# Reading a Protein Interface: Designing a Minibinder for Acetolactate Synthase

The most distinctive feature of this target site is a phenylalanine that is the very last residue of the chain. Around it lie more aromatic side chains, several acids and a pair of arginines, so a binder here has to satisfy greasy and charged surfaces side by side. The target is acetolactate synthase from an alphaproteobacterium, possibly only one domain of it. The enzyme catalyses an early step in making branched-chain amino acids.

Target sequence: MALPSGRLVTFHDSIRDDAGETLRFRFLEPDLGMVVEFVPYASLEADMRFLCEIYALDRLDGAASTQIFISISDRPVEFGTQDPDAAQVFEAYRPEDGACIWEGF

The binder is an 80-residue minibinder.

Starting design: MSKKEFKFRVERIMNKLGLSEEEQKDVLRIALENLFGDGNVLKNLLETEEDRKAVEEFLEALKEKGYTKVYEALKKEFFQ

The predicted pose of the binder on its target:
Amino acid sequence: MALPSGRLVTFHDSIRDDAGETLRFRFLEPDLGMVVEFVPYASLEADMRFLCEIYALDRLDGAASTQIFISISDRPVEFGTQDPDAAQVFEAYRPEDGACIWEGF
Amino acid sequence: MSKKEFKFRVERIMNKLGLSEEEQKDVLRIALENLFGDGNVLKNLLETEEDRKAVEEFLEALKEKGYTKVYEALKKEFFQ
Repeated sequence: MALPSGRLVTFHDSIRDDAGETLRFRFLEPDLGMVVEFVPYASLEADMRFLCEIYALDRLDGAASTQIFISISDRPVEFGTQDPDAAQVFEAYRPEDGACIWEGF
Repeated sequence: MSKKEFKFRVERIMNKLGLSEEEQKDVLRIALENLFGDGNVLKNLLETEEDRKAVEEFLEALKEKGYTKVYEALKKEFFQ
């Protein structure tokens, strides 16, 4: 799927975590390791907010109070493990009135 | 300590130290990466040795990125 920055990501999976209070949407971008070196972080954050608003909000399955985590990784990472070679970026949001409100964590 | 309480204390300290909005977002992003990413599924902080070690690594990441005053204040807040 195309991001506002013109980059392409692929949806990988979603994880319901924190006893159902957090829903993680995990995306893949093989070139992310290069992207993070040359693209301003504000652009990466805007792309993740876009993914939250256009992809994640429609997939909450009625859990309106759920916190949403968006991640982009250069490779699949098994949830619950660390991969020191993987490049990843993360953002957390709260859904509110059809928008994703930034929360930090 | 809950994630919510931990965040409140971090934010309070950043406000006290006068960090800009951009600096505060940067600190919170460093916390997200080190404490709540795919491999660190912490529901409570500073409860176990593993939790305390993860928080220490977060603080060291702050120091490495030049947030030395935040590092020192949070170390005092959470570790005496």

All structures and outcomes here are computed: a model judges each interface, and nothing has been measured.

The terminal residue is Phe105. In the starting design, Lys3, Phe6 and Lys7 on the binder's first helix and Leu28, Ala31, Leu32 and Phe36 on its second all pack against it. Leu32 also touches the target's Phe69, Phe90 and Glu91, and Lys25 and Leu28 rest on Trp102. In the loop after the second helix, Asp38 pairs with the target's Arg24 and Arg26 and hydrogen-bonds to Gln88. Each trial changes the working design, meaning the best so far, and is compared with it.

## Trial 1: Phe6→Leu, Arg29→Ile, Leu32→Phe, Glu33→Gln

These four mutations, one on the first helix and three on the second, are together predicted to bind far worse, so the working design stays as it is. Before the change, Phe6 packs on the target's Phe105, Arg29 lies on Tyr41, and Leu32 sits among Phe69, Phe90, Glu91 and Phe105. The model cannot place the variant with confidence. Losing the ring at position 6 may weaken the contact with Phe105, but the trial cannot separate the four.

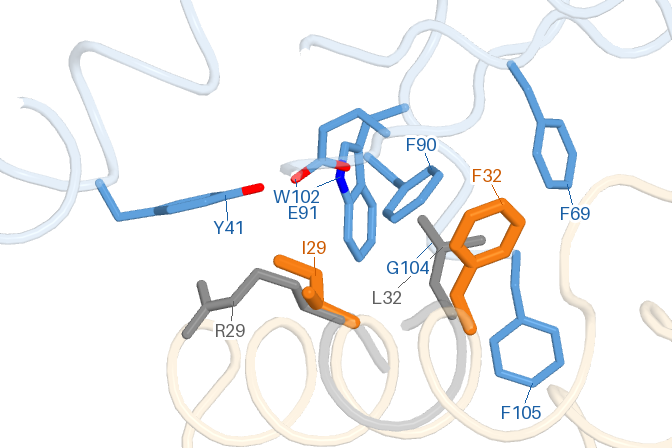
Leu32→Phe and Arg29→Ile laid onto the earlier design's pose, old side chains gray, new ones orange, and target residues including Tyr41, Phe90 and Phe105 blue. Dashes in these pictures mark polar contacts in a single prediction; a bond that most other predictions lack is treated as absent in the text.

## Trial 2: Leu32→Arg

This single mutation in the second helix ranks lower, and Leu32 is kept. The leucine offers nonpolar surface to the target's Phe69, Phe90 and Phe105 and also touches Glu91. The arginine has no reliable predicted placement. One likely cost is putting a charge among aromatic rings, although Glu91 is a possible partner for it, so that reading is tentative.

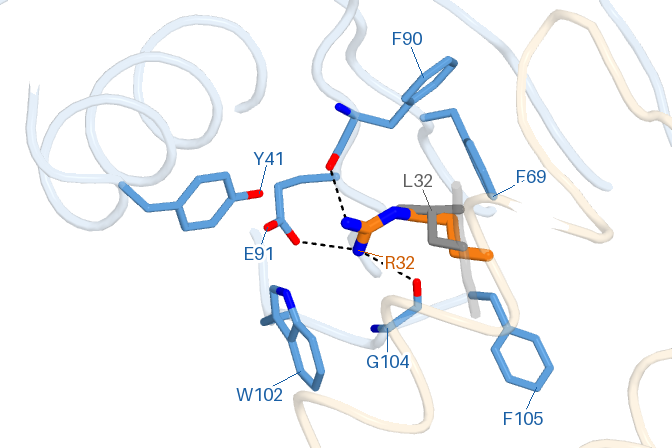
Leu32→Arg near target residues Phe69, Phe90, Glu91 and Phe105.

## Trial 3: Lys43→Ser

Here a loop lysine becomes a serine, and the change is predicted to be highly damaging; Lys43 stays. The lysine only grazes the target's Asp17, Asp18 and Ala19, and the variant's pose is uncertain. Serine removes a positive charge near two acids, which may matter, but such slight contacts do not account for so large a drop.

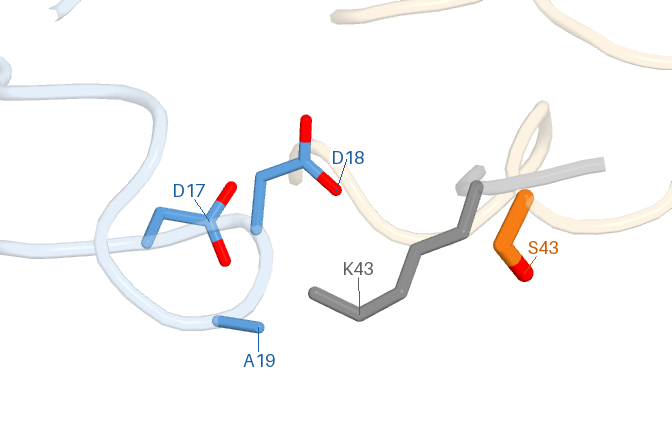
Lys43→Ser laid onto the earlier design's pose, near target residues Asp17, Asp18 and Ala19.

## Trial 4: Asp38→Asn

In the loop after the second helix, this mutation is predicted to be advantageous, and Asn38 joins the working design. The aspartate's salt bridges to the target's Arg24 and Arg26 disappear, as does its packing on Phe79. The hydrogen bond to Gln88, the backbone pairing with Gly80 and the contact with Phe90 all remain. Perhaps a neutral amide suits this spot better than a full charge, since it keeps the polar contact with Gln88.

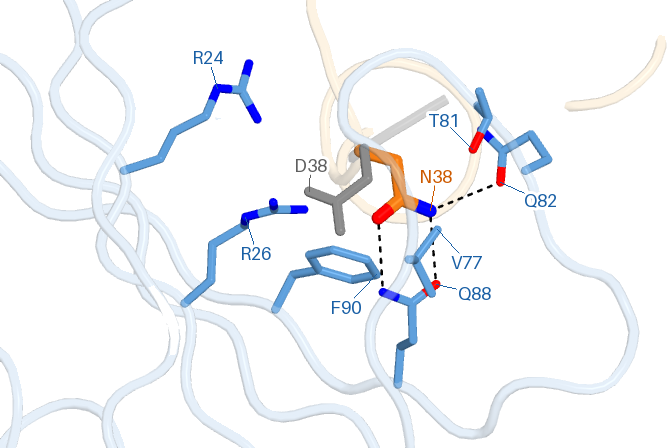
Asp38→Asn near target residues Arg24, Arg26, Gln88 and Phe90.

## Trial 5: Lys3→Phe, Phe36→Leu, Asn40→Gly, Val41→Ala

Taken together, these mutations rank far lower, and none is carried forward. In the working design Lys3 forms a salt bridge with the target's Asp18, hydrogen-bonds to Gln67 and packs on Phe105. Phe36 packs on Phe69 and Phe105, Asn40 hydrogen-bonds to Asp18, and Val41 has no lasting contact. The new pose is not trustworthy. Phenylalanine at position 3 cannot replace the lysine's charge, a plausible part of the loss.

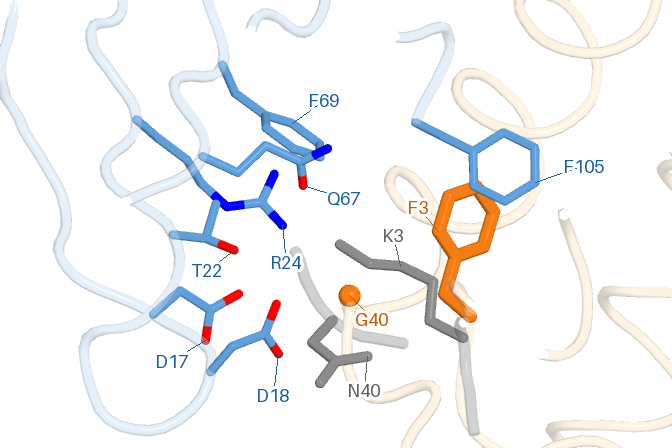
Lys3→Phe and Asn40→Gly laid onto the earlier design's pose, near target residues Asp18, Gln67 and Phe105.

## Trial 6: Phe6→Met, Leu32→Phe, Phe36→Gln, Asn40→Gly

This set is predicted to bind far worse, and the working design is unchanged. Phe6, Leu32 and Phe36 all pack on the target's Phe105, and the last two also reach Phe69. No dependable arrangement is predicted for the replacements. Glutamine at position 36 puts a polar group where an aromatic ring met two others, which probably hurts, though the blame cannot be divided.

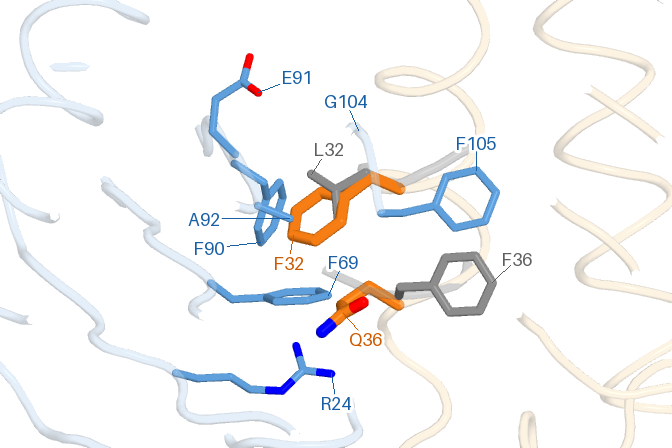
Leu32→Phe and Phe36→Gln laid onto the earlier design's pose, near target residues Phe69, Phe90 and Phe105.

## Trial 7: Lys25→Ala, Ala31→Val

Both mutations lie on the second helix, and the pair is predicted to be severely damaging, so neither is kept. Lys25 lies against the target's Trp102, and Ala31 against Phe105. The model loses confidence in the pose. Alanine offers the tryptophan much less surface than lysine does, which may contribute, but valine's share is unknown.

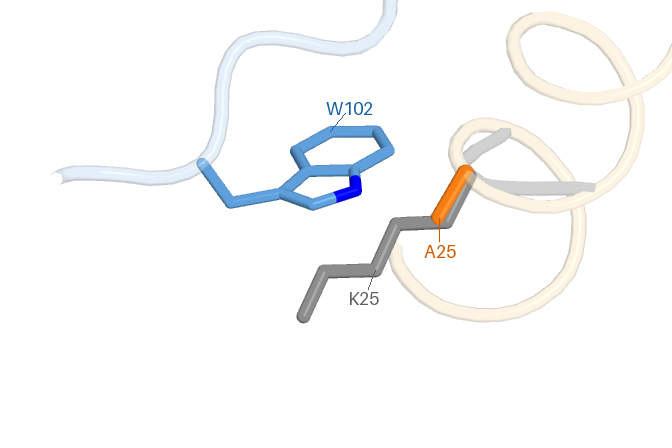
Lys25→Ala laid onto the earlier design's pose, near target residue Trp102.

## Trial 8: Lys3→Glu, Lys25→Arg, Phe36→Leu, Gly39→Ala

The combination falls far below the working design, which carries on unaltered. Lys3 bridges to the target's Asp18, Lys25 packs on Trp102, Phe36 covers Phe69 and Phe105, and Gly39 makes only glancing contacts. The variant cannot be positioned reliably. Glutamate at position 3 would set a negative charge facing Asp18, a likely source of repulsion, but the other three changes may also matter.

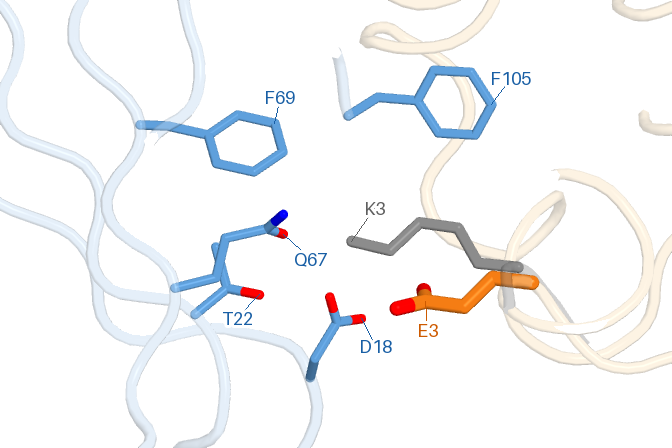
Lys3→Glu laid onto the earlier design's pose, near target residues Asp18, Gln67 and Phe105.

## Trial 9: Asn38→Gly

With the loop asparagine replaced by glycine, the design is predicted to bind worse, and Asn38 remains. The hydrogen bond to the target's Gln88, the backbone pairing with Gly80 and the packing on Phe90 are gone; Gly38 merely brushes Gly80 and Thr81. Val41 regains Phe79, but Lys3 loses its salt bridge with Asp18. Glycine has no side chain to offer Gln88, which fits the decline.

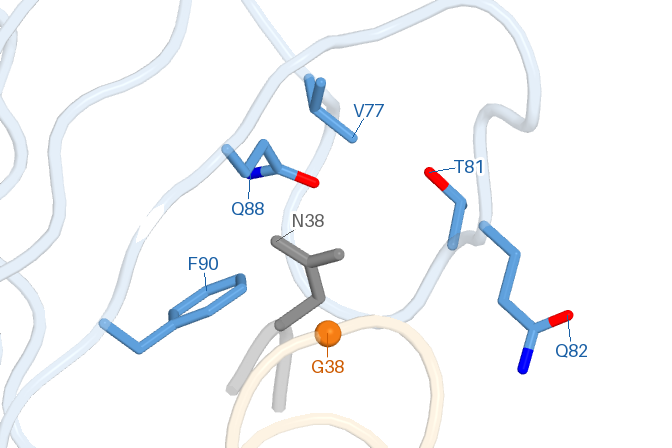
Asn38→Gly near target residues Thr81, Gln82, Gln88 and Phe90.

## Trial 10: Lys7→Gln, Leu32→Phe

One mutation falls on each helix, and the pair ranks far lower; both original residues are retained. The side chain of Lys7 hydrogen-bonds to the target's backbone at Glu103 and Phe105, while Leu32 fills the space between Phe69, Phe90 and Phe105. Neither new side chain has a credible predicted position. Glutamine is shorter than lysine and may not reach that backbone, but the effect of the larger ring at position 32 is not separated.

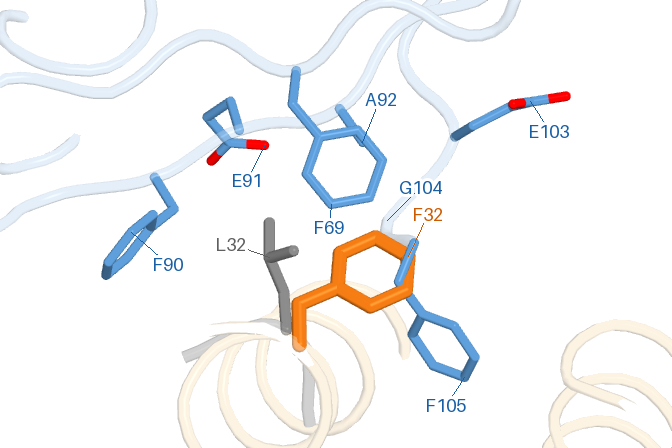
Leu32→Phe laid onto the earlier design's pose, near target residues Phe69, Phe90 and Phe105.

## Trial 11: Arg29→Tyr, Glu33→Tyr, Phe36→Asp, Gly37→Phe

This quartet at the end of the second helix is predicted to bind far worse, and it is set aside. Yet new contacts appear: Tyr33 hydrogen-bonds to the target's Tyr41 and packs on Phe90, Asp36 bridges to Arg24, and Phe37 meets Gln82 and Phe90. Against that, Arg29 gives up its salt bridge with Glu91, Lys3 loses Asp18, and Leu28 loses Trp102. The contact changes alone do not explain so large a fall.

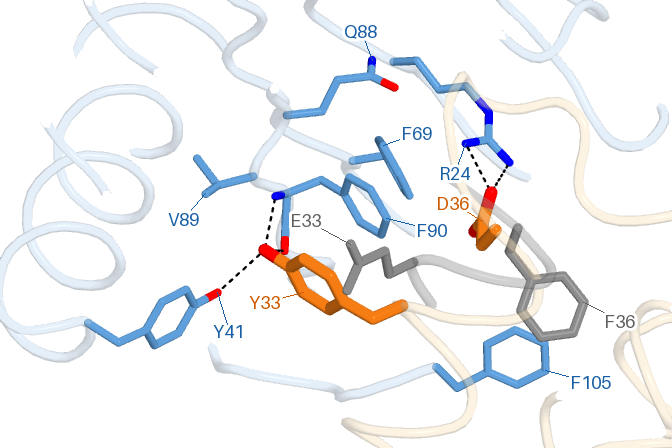
Phe36→Asp and Glu33→Tyr near target residues Arg24, Tyr41, Phe69 and Phe90.

## Trial 12: Phe36→Val

Tested alone, this second-helix mutation ranks lower, and Phe36 stays. Valine still touches the target's Phe69 but no longer Phe105, and the backbone hydrogen bond from position 36 to Arg24 is lost. Lys3's bridge to Asp18 goes too. Valine is smaller and has no ring, so it probably covers the aromatic pair less well.

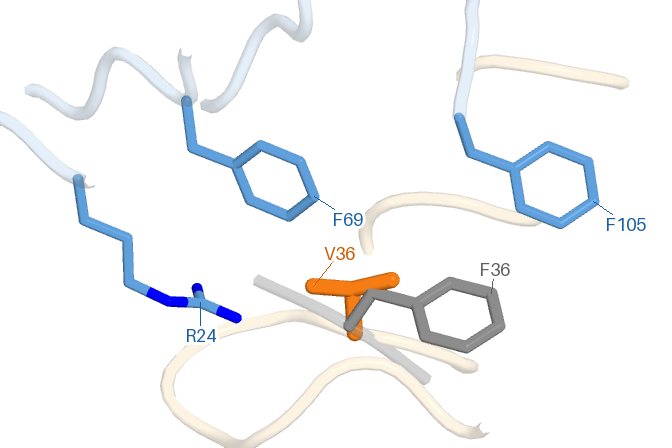
Phe36→Val near target residues Arg24, Phe69 and Phe105.

## Trial 13: Leu32→Ala

Shortening this central leucine is predicted to be very damaging, so the working design keeps it. Leu32 packs on the target's Phe69, Phe90, Glu91 and Phe105, and the model finds no convincing pose for the alanine version. The likely reason is simple: alanine leaves much of that nonpolar surface uncovered.

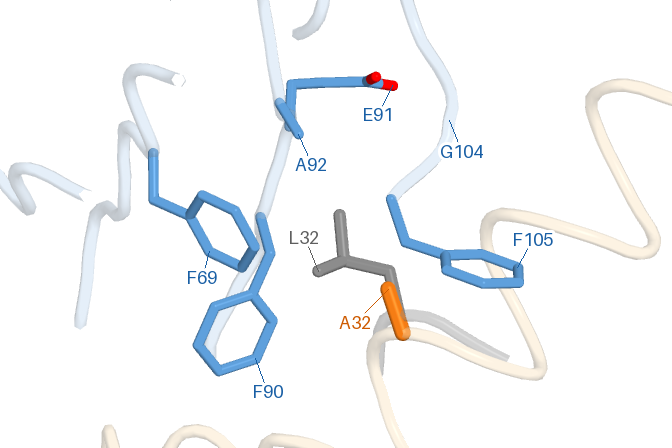
Leu32→Ala laid onto the earlier design's pose, near target residues Phe69, Phe90, Glu91 and Phe105.

## Trial 14: Asn38→Leu

Leucine in place of the loop asparagine ranks far lower, and Asn38 is retained. The asparagine hydrogen-bonds to the target's Gln88 and packs on Phe90, whereas the leucine's placement is unclear. A nonpolar side chain cannot hydrogen-bond to Gln88, which plausibly outweighs any gain in greasy surface.

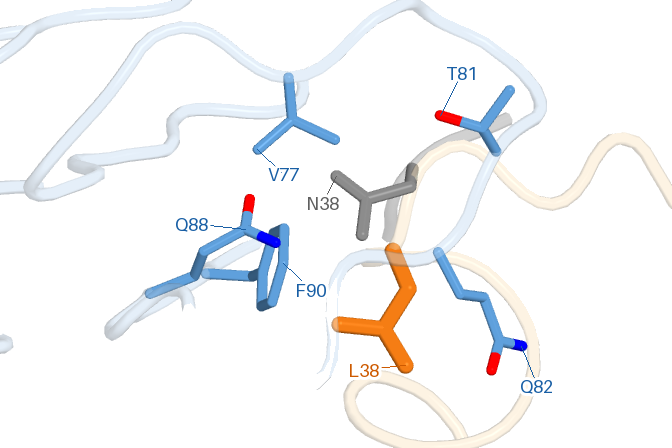
Asn38→Leu near target residues Gln82, Gln88 and Phe90.

## Trial 15: Leu32→Arg, Asn34→Tyr

This second-helix pair is predicted to bind better, and both mutations enter the working design. Arg32 forms a salt bridge with the target's Glu91, hydrogen-bonds to Tyr41 and to the backbone of Phe90 and Gly104, and still packs on Phe90 and Phe105. Tyr34, like Asn34, scarcely meets Gln82. The arginine's charge suits Glu91, yet the same substitution ranks lower in Trial 2. There, position 34 is still asparagine and position 38 still aspartate; which difference matters is not isolated.

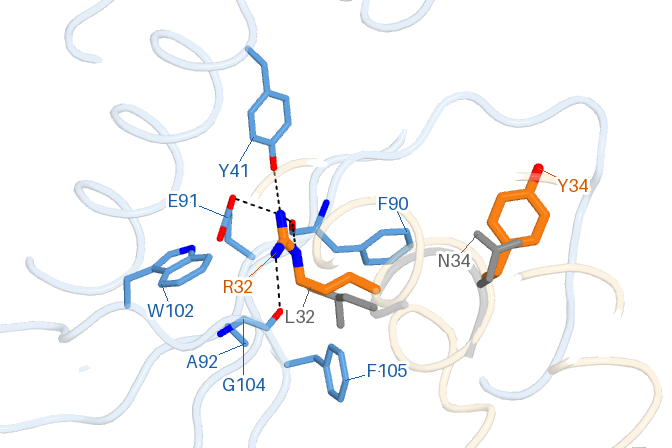
Leu32→Arg and Asn34→Tyr near target residues Tyr41, Phe90, Glu91 and Phe105.

## Trial 16: Lys7→His, Arg29→Met, Arg32→Glu, Lys43→Gln

As a group these mutations rank far lower, and all four are dropped. Lys7 holds the target's backbone at Phe105, Arg29 packs on Tyr41, Arg32 bridges to Glu91, and Lys43 has no stable contact. The predicted pose is unreliable. Glutamate at position 32 would face Glu91 with like charge, a probable penalty, though it is only one of four changes.

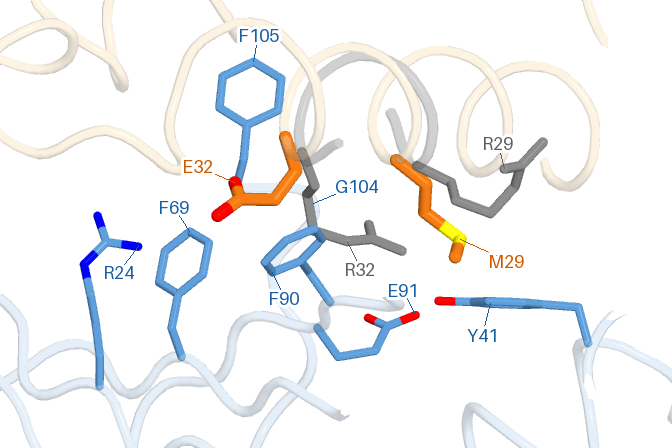
Arg32→Glu and Arg29→Met laid onto the earlier design's pose, near target residues Tyr41, Phe90, Glu91 and Phe105.

## Trial 17: Glu21→Lys, Ala31→Leu

Two more second-helix mutations are together predicted to be highly damaging, and the working design does not take them up. Glu21 has no lasting contact with the target, while Ala31 packs on Phe105. The model gives no firm placement for either replacement. Since leucine should in principle suit an aromatic neighbour, the contacts leave this result unexplained.

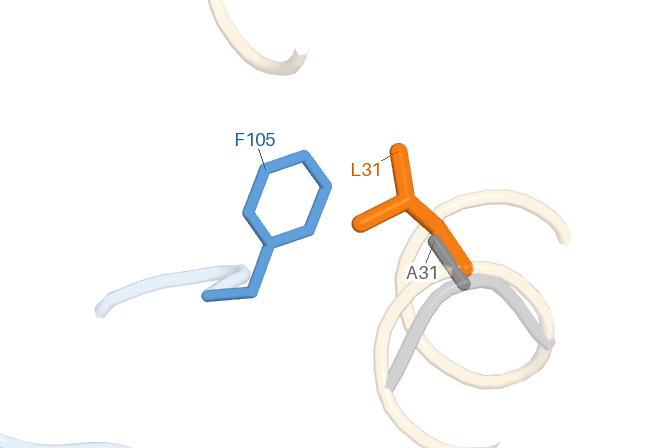
Ala31→Leu laid onto the earlier design's pose, near target residue Phe105.

## Trial 18: Asn15→Asp, Ala31→Leu, Glu33→Ala, Leu45→Tyr

This group ranks higher, and all four mutations are carried forward. Leu31 packs on the target's Phe105, as Ala31 did, and Ala33 now packs on Phe90, which Glu33 only skimmed. Positions 15 and 45 lie away from any steady contact, before and after. Lys25 loses Trp102, and Arg32 loses Phe105. Exchanging a charge for a small nonpolar group beside Phe90 may help, but no single mutation can claim the gain.

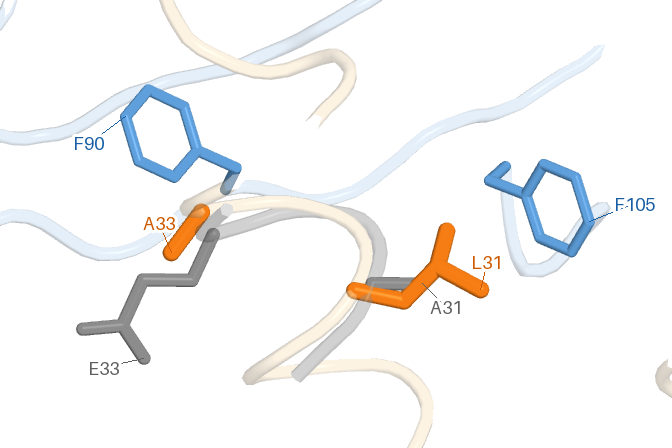
Glu33→Ala and Ala31→Leu near target residues Phe90 and Phe105.

## Trial 19: Asn40→Lys

This loop mutation is predicted to bind worse, and Asn40 is kept. Asparagine lightly touches the target's Asp17, Asp18 and Arg24; lysine gains a salt bridge with Asp18. Meanwhile, neighbouring Asn38 loses its hydrogen bond to Gln82. The new charge pair may not repay that loss.

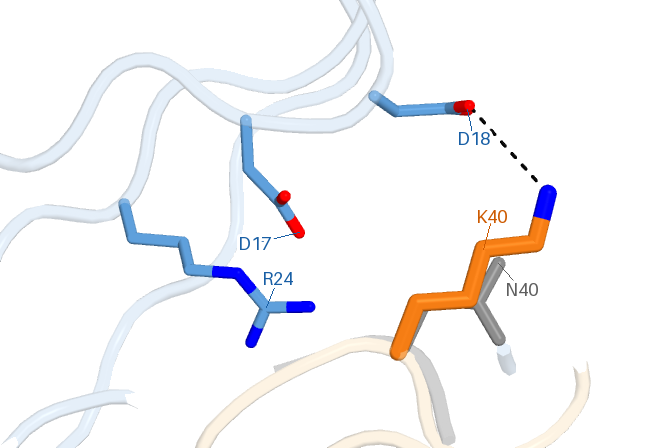
Asn40→Lys near target residues Asp17, Asp18 and Arg24.

## The final design and its lessons

The best design is the one that emerges from Trial 18. It carries Asn15→Asp, Ala31→Leu, Leu32→Arg, Glu33→Ala, Asn34→Tyr, Asp38→Asn and Leu45→Tyr, and it is predicted to bind far better than the start.

Final design: MSKKEFKFRVERIMDKLGLSEEEQKDVLRILRAYLFGNGNVLKNYLETEEDRKAVEEFLEALKEKGYTKVYEALKKEFFQ

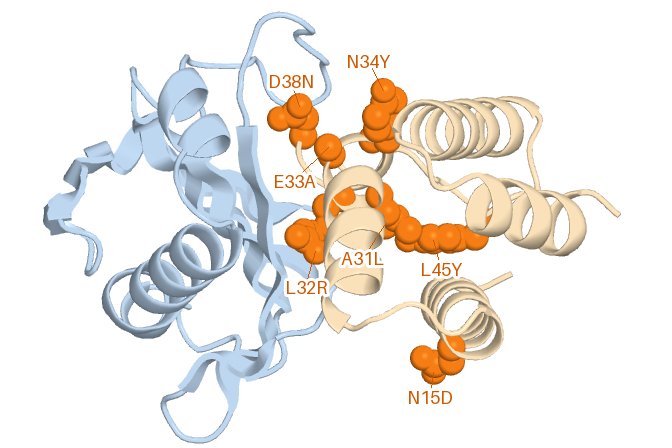
The whole final complex, target pale blue and binder pale orange, with the side chains that differ from the start shown as orange spheres.

The predictions favor a binder that surrounds the target's Phe105 with nonpolar surface and meets the polar groups at its edges. Position 36 wants a large aromatic: valine alone ranks lower, and leucine, glutamine and aspartate appear only in groups that fall far. Phenylalanine also looks sensible at position 6, though its replacements are never tested alone.

Position 32 needs a side chain that fills its space. Alanine is strongly disfavored, and phenylalanine and glutamate appear only in losing groups. Arginine can serve by pairing with the target's Glu91, but its success depends on the surrounding sequence.

Position 38 gives the clearest lesson, since every change there is tested alone. It wants a neutral, polar side chain that hydrogen-bonds to Gln88: asparagine outranks aspartate, while glycine and leucine rank below asparagine.

Lysines at positions 3 and 7 suit the nearby acid and the exposed backbone, and are best kept, though that evidence comes from grouped mutations. Lys43 also looks worth keeping, for reasons the contacts do not show. Leucine at 31 and alanine at 33 are favored only as part of their group. What to avoid is a negative charge facing Asp18 or Glu91, a shrunken side chain among the aromatics, and the assumption that an added salt bridge, as at position 40, must help.